Substitutions in a minibinder against a DUF3227 protein

Our target is a DUF3227 domain-containing protein from the DPANN group of archaea. Its binding site runs across largely hydrophobic helical surfaces, along a strand and its neighboring loops, and out to a more polar helical stretch.

Here is the target: MELKIKIIIEILGSPKEHVEKTINGVMEELEKREIKILKKEVNKPKEVEKFFSTFADVEFECKDWDVLIDICFDFMPSVVEIIEPLELKFEGKKMEELLNDLLAKLHKNSMMMRNLHAENVQMKRELGRENG

And here is our starting binder, 63 residues forming two helices: NNLSSAQLFANALQKIARQMQGSQEEVQELIKKGELTDETFGKAEGDLMRKVKDTLEDFAEAL

Co-folded model of the target and the binder:
Amino acid sequence: MELKIKIIIEILGSPKEHVEKTINGVMEELEKREIKILKKEVNKPKEVEKFFSTFADVEFECKDWDVLIDICFDFMPSVVEIIEPLELKFEGKKMEELLNDLLAKLHKNSMMMRNLHAENVQMKRELGRENG
Amino acid sequence: NNLSSAQLFANALQKIARQMQGSQEEVQELIKKGELTDETFGKAEGDLMRKVKDTLEDFAEAL
């Protein structure tokens, strides 16, 4: 299956140079994915109150939905537009594969949060011991 | 007028990704405030799972 997709990635931060470096780095990482970039436009940062905002507009093709899923989770695009196909046609086996991929991402996220919690608990114990 | 089934799926994926990011940010904020406990962590994790479940159910119903 061949997909044609448009995404918008937004970066917000400060100072302006950091935002520029960040969006360019994001684009470099995106270009490493199994996609064929058809169009891209990286906009100059614009000041919004006390920080800067920029957008990258990217249109690309990829071969399977698992690539899109990875991009959504890794790059957190603010907009995803499916240009092609318009309709899903998943056999139950394919739906199972996509759900398992999603569950794996959720599990990885849960493990990361649990590690942060465990480190926080350990850090509190070490600080209390050092103060005593 | 109705969103395509492909776009409905993409919207669900975006929503879930944002829910995961929000959960991570919530836990990190609780750490910064010194408010991360077993109870507040469990609530954050449970809230994430409920939101993801609701999003998948909404997607399935829209098909």

Every structure and every change in binding we discuss is computed, and none is measured at the bench. In each round we compare a variant with the best design so far, which we call the reference.

Round 1. We begin with S4P + Q21Y. Binder Ser4, just ahead of the first helix, touches target Leu86 and hydrogen-bonds to its backbone, while Gln21, within that helix, rests on target Met76. With this pair, predicted affinity rises, and we carry both forward. Pro4 and Tyr21 keep the same partners, though the hydrogen bond goes. Proline may steady the helix entrance, or tyrosine may cover the methionine better; we cannot separate their effects.

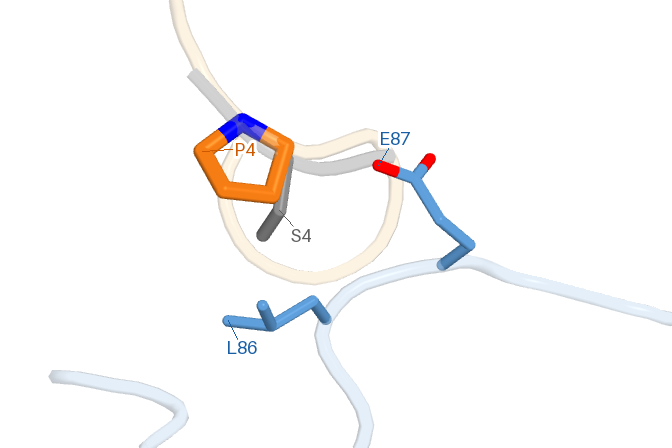
S4P, with the old side chain in gray, the new one in orange, and target Leu86 and Glu87 in blue. Each close-up shows one of several predicted models, with close polar atoms joined by dashes; the text goes by what most predictions agree on, which may be fewer bonds.

Round 2. P4F replaces that proline, which sits against target Leu86. The modelled complex seems more loosely bound, so proline stays. Phe4 reaches target Leu88, Phe90 and Met95, but binder Ser5 loses its hydrogen bonds to target Leu86 and Glu87. The new packing apparently fails to repay that loss.

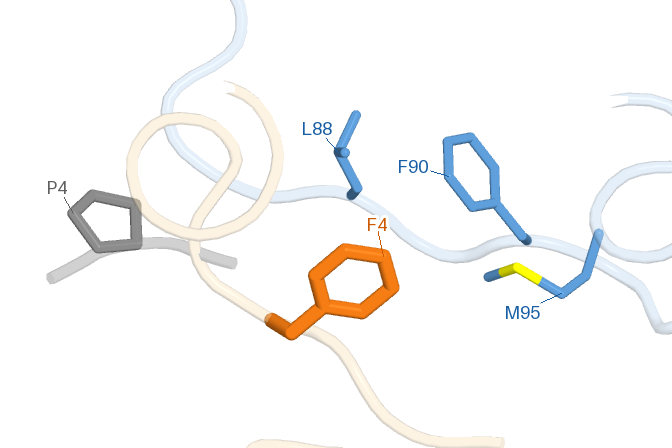
P4F beside target Leu88, Phe90 and Met95, with the old binder laid onto the new pose.

Round 3. Next comes A6F + T37H. Binder Ala6 nestles among target Trp65, Ile82 and Leu86; Thr37, between the binder's helices, grazes target His117. The complex is predicted to form far less readily. There is no reliable structure to inspect, but a phenyl ring plausibly overfills the alanine's space.

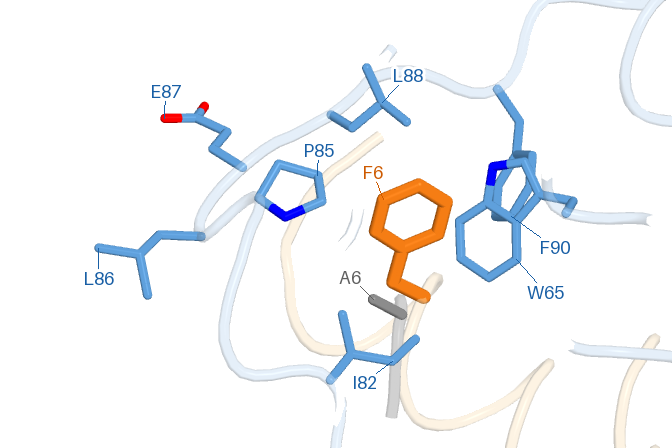
A6F with target residues including Trp65, Ile82 and Leu86.

Round 4. P4Y + F59I changes both ends of the binder: Pro4 lies on target Leu86, and Phe59, in the second helix, on target Leu88. Affinity is expected to decrease. Neither new residue holds a steady contact, and binder Ser5 again loses its bonds to target Glu87. Either substitution could be responsible.

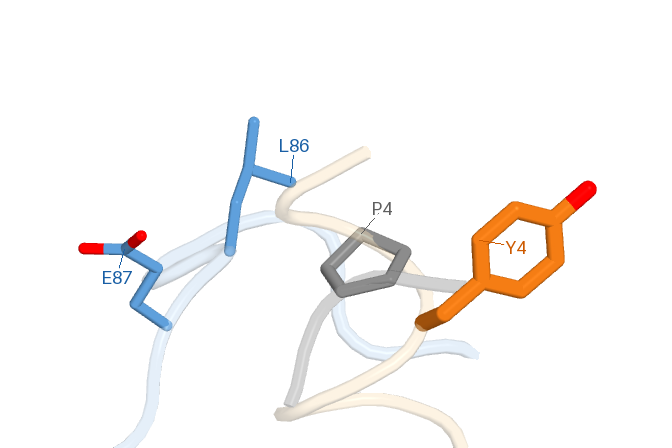
P4Y with target Leu86 and Glu87.

Round 5. I31E puts a charge late in the binder's first helix, where isoleucine touches target Leu116 and Asn120. The computed complex seems about as tightly bound, and we keep the reference. Glu31 retains only the asparagine contact, suggesting that the packing against leucine contributes little.

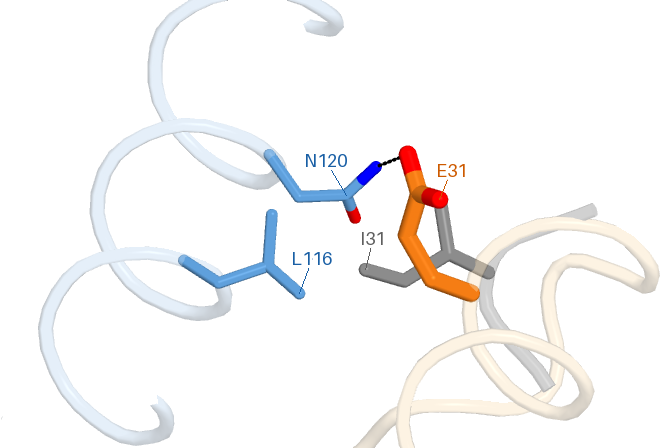
I31E with target Leu116 and Asn120.

Round 6. Now consider A6R + Y21V. Binder Ala6 faces target Trp65, Ile82 and Leu86, and Tyr21 covers target Met76. In the prediction, the complex forms much less readily. Val21 still meets the methionine. Arg6 bonds to the target backbone but leaves Trp65, and binder Pro4 and Ser5 lose contacts with target Leu86. The long, charged side chain probably pries this end loose, although valine may share the blame.

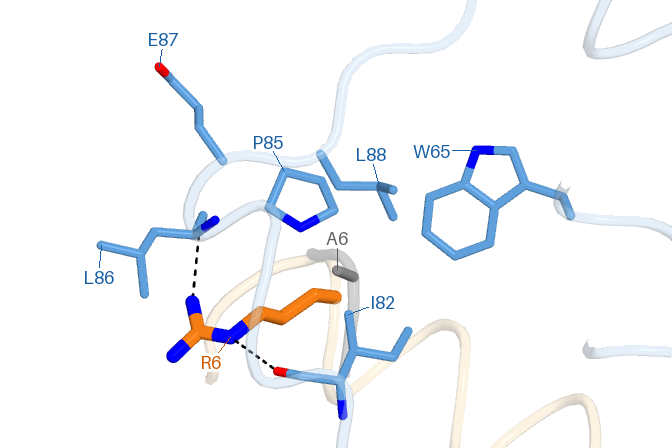
A6R with target residues including Trp65, Ile82, Leu86 and Leu88.

Round 7. L13I moves a side-chain branch in the binder's first helix, where leucine contacts target Ile69. Predicted affinity increases, and Ile13 joins the reference. It keeps target Ile69 and adds Cys72. Since the two side chains are the same size, the likely advantage is a shape that better fits this hydrophobic surface.

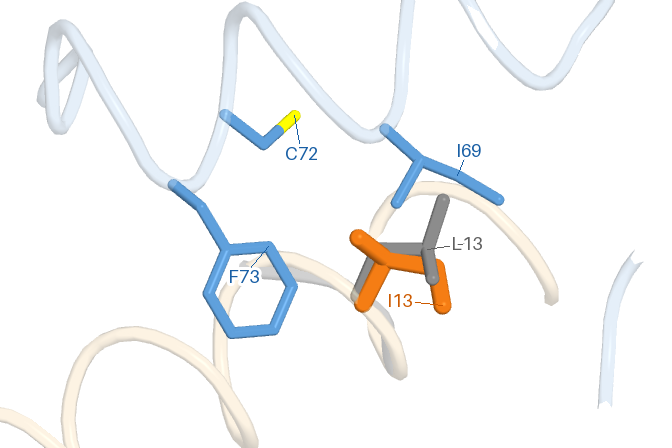
L13I with target Ile69, Cys72 and Phe73.

Round 8. Q28E turns an amide into an acid at a first-helix position that only brushes target Leu116. The modelled complex seems about as tight as before, so glutamine stays. Glu28 makes the same glancing contact, presumably too peripheral for its charge to matter.

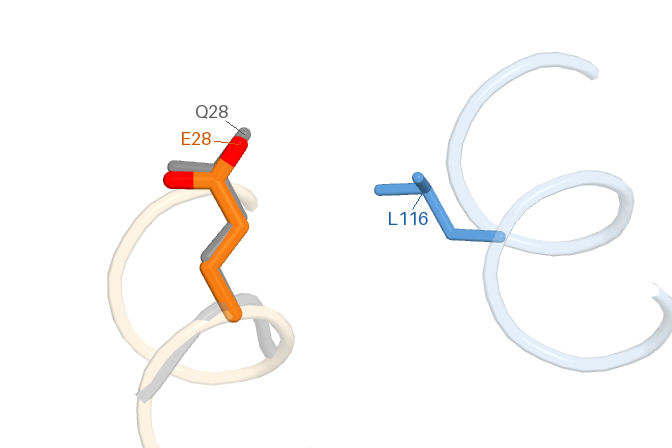
Q28E with target Leu116.

Round 9. Take S5L + L36I. Binder Ser5 hydrogen-bonds to target Leu86, Glu87 and Leu88; Leu36, in the binder's connecting loop, leans on target His117 and bonds through its backbone to Lys124. The complex is expected to form less readily. Leu5 touches target Leu88 and Phe90 but gives up the hydrogen bonds, while Ile36 keeps its bond and loses the histidine. Either loss could explain the decline.

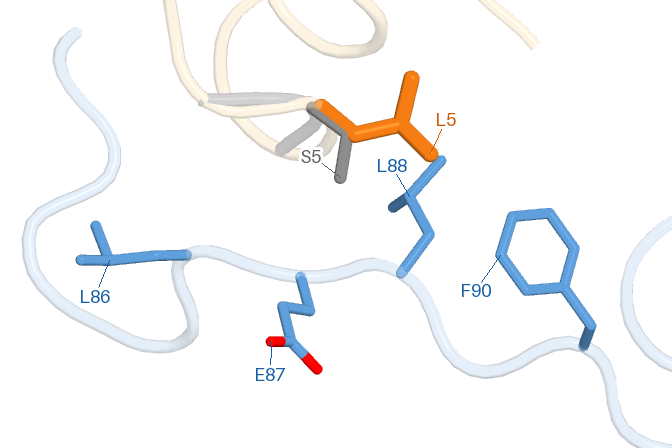
S5L with target Leu86, Glu87, Leu88 and Phe90.

Round 10. P4K + F9W alters the proline on target Leu86 and the first-helix phenylalanine surrounded by target Trp65, Ile69, Leu88, Phe90 and Leu98. Computed affinity falls. Lys4 still touches target Leu86, and Trp9 trades target Ile69 for Leu102. These modest shifts offer no clear explanation.

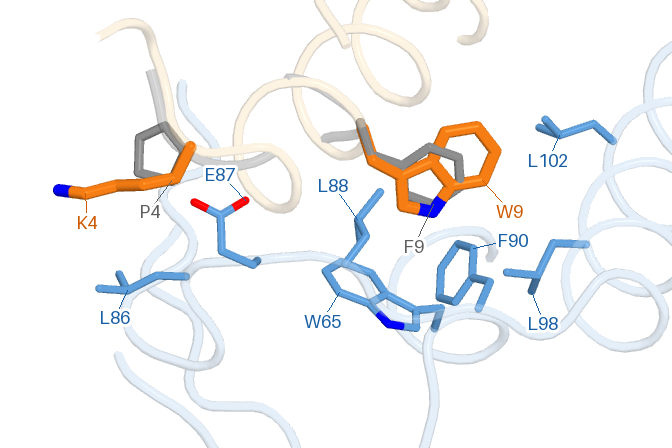
P4K + F9W with target residues including Trp65, Leu86, Phe90 and Leu102.

Round 11. Q14N + A17Y takes us midway along the binder's first helix. Gln14 bonds to the backbone of target Pro77 and touches Val80; Ala17 lies against target Phe73 and Met76. The predicted complex seems far more loosely bound. Asn14 preserves its predecessor's contacts, whereas Tyr17 extends among target Ile69, Cys72, Phe73, Leu102 and Lys105. Binder Ile13 loses target Cys72, and Ser5 its bonds to target Glu87, so the ring may be acting as a wedge.

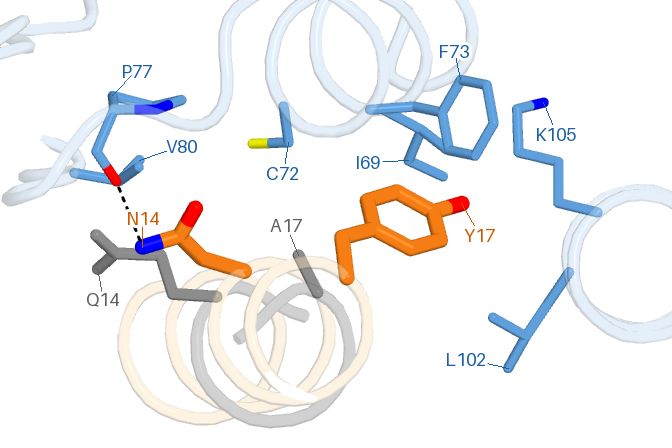
Q14N + A17Y with target residues including Cys72, Phe73, Pro77 and Val80.

Round 12. Q14L + K53A replaces the same glutamine, beside target Pro77 and Val80, along with a second-helix lysine that has no lasting target contact. The complex is predicted to form more readily, and both substitutions enter the reference. Leu14 rests on target Pro77, binder Ile13 gains target Trp65, and Ala53 stays off the interface. Hydrophobic packing may outweigh the lost hydrogen bond, though alanine could also help by favoring a helix.

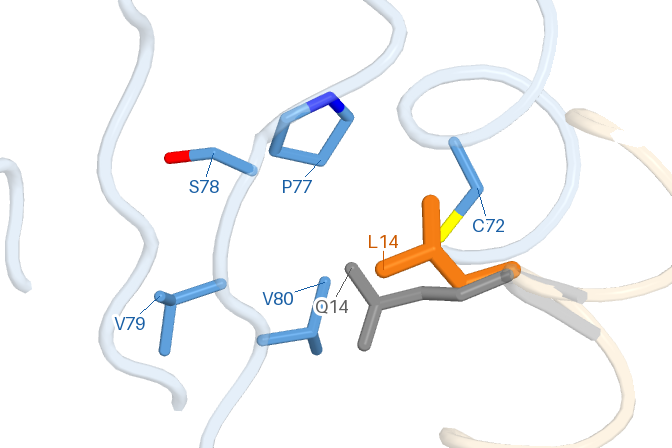
Q14L with target Cys72, Pro77, Ser78, Val79 and Val80.

Round 13. S5L + R18E changes the serine bonded to target Leu86, Glu87 and Leu88, and binder Arg18, which touches target Met76 and bonds to the backbone of Ser78. Expected affinity drops sharply, and no dependable binding geometry emerges. Neither new side chain can donate a hydrogen bond, so we may be removing anchors at both places.

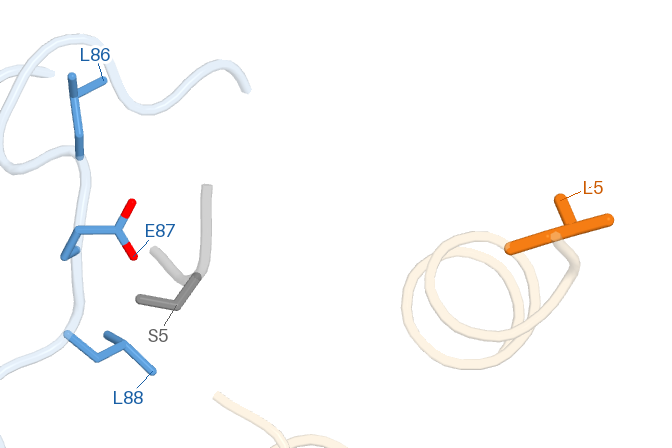
S5L beside target Leu86, Glu87 and Leu88, with the variant laid onto the earlier design's pose.

Round 14. L14V + Q24V puts two valines in the binder's first helix. Leu14 touches target Pro77; Gln24 bonds to target Asn109 and contacts Met112 and Met113. The modelled complex seems about equally tight, and the reference stands. Val14 finds target Cys72 and Val80, Val24 keeps only target Met112, and binder Met20 gains a backbone bond to target Asn109. Gains and losses may roughly cancel.

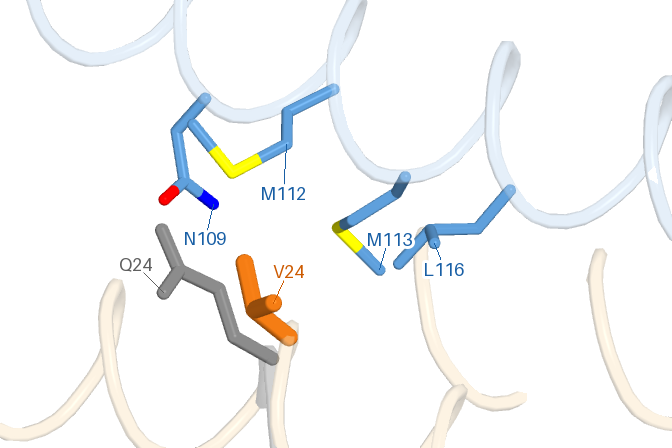
Q24V with target Asn109, Met112, Met113 and Leu116.

Round 15. P4K + A17S revisits the proline on target Leu86 and the alanine on target Phe73. The computed complex forms less readily. Lys4 now scarcely reaches the leucine, while Ser17 stays on the ring. Lost proline packing could be the cost, as could a hydroxyl placed against a hydrophobic surface.

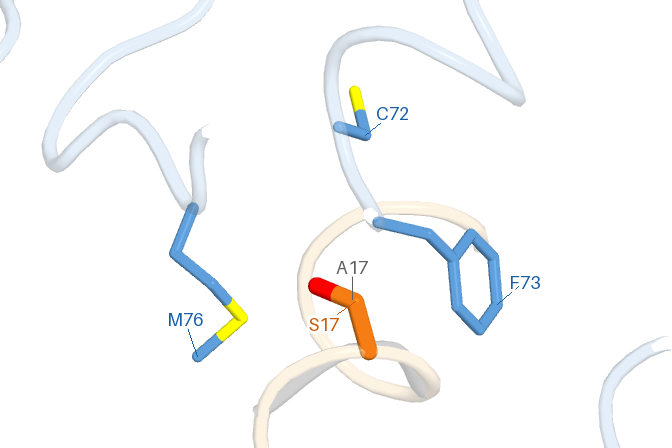
A17S with target Cys72, Phe73 and Met76.

Round 16. R18L + V52K changes both binder helices. Arg18 engages target Met76 and the Ser78 backbone, and Val52 sits on target Leu106. Predicted affinity decreases steeply, and the binder cannot be placed with confidence. We can only infer that losing arginine's hydrogen bond, bringing a charge up to the target leucine, or both, is costly.

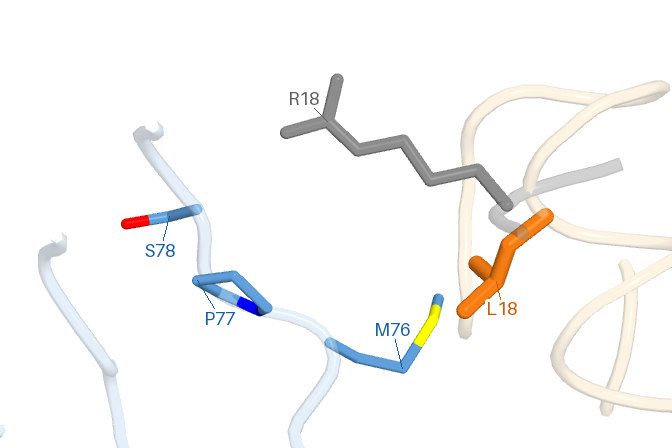
R18L beside target Met76, Pro77 and Ser78, with the variant laid onto the earlier design's pose.

Round 17. M20H replaces a first-helix methionine touching target Phe73, Leu106 and Asn109. The modelled complex seems about as tightly bound, so methionine stays. His20 keeps those partners and hydrogen-bonds to target Asn109, while binder Gln24 loses its own bond there. One bond may simply stand in for the other.

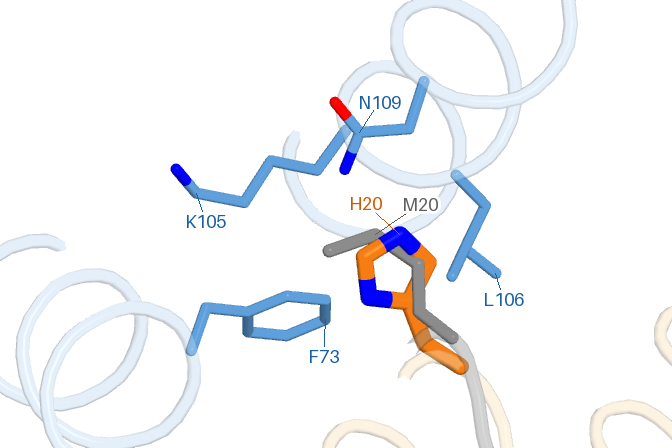
M20H with target Phe73, Lys105, Leu106 and Asn109.

Our best design therefore carries S4P + L13I + Q14L + Q21Y + K53A. Its interface is confidently modelled, and its predicted binding ranks far above that of the start.

Here is its sequence: NNLPSAQLFANAILKIARQMYGSQEEVQELIKKGELTDETFGKAEGDLMRKVADTLEDFAEAL

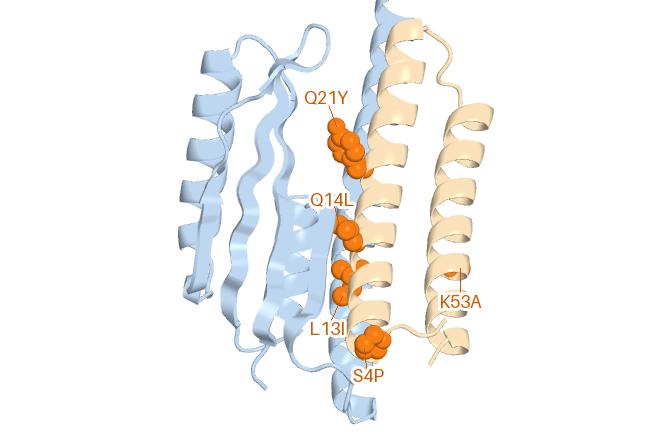
The whole final complex, with the target pale blue, the binder pale orange, and side chains that differ from the start as orange spheres.

So what does this target want? The predictions favor a binder whose first helix carries most of the interface, with hydrophobic packing pinned by hydrogen bonds. At its entrance, they favor Pro4, a Ser5 that bonds to the target loop, a small Ala6, and Phe9 in the hydrophobic cluster around target Trp65. Farther along, they favor branched Ile13, leucine or valine at 14, a small Ala17, Arg18 reaching the target backbone, and Tyr21 on target Met76. The second helix adds hydrophobic Val52 and Phe59; its Asp38, Phe41 and Glu45 also contact the target but go untested.

Binder positions 20, 24, 28 and 31 tolerate the substitutions we see here. The designs the predictions disfavor have an aromatic or lysine at 4, bulk at 6 or 17, a charge at 52, or no side-chain hydrogen-bond donor at 5 or 18. Most of those warnings come from paired substitutions, so we hold them as inferences about the individual positions.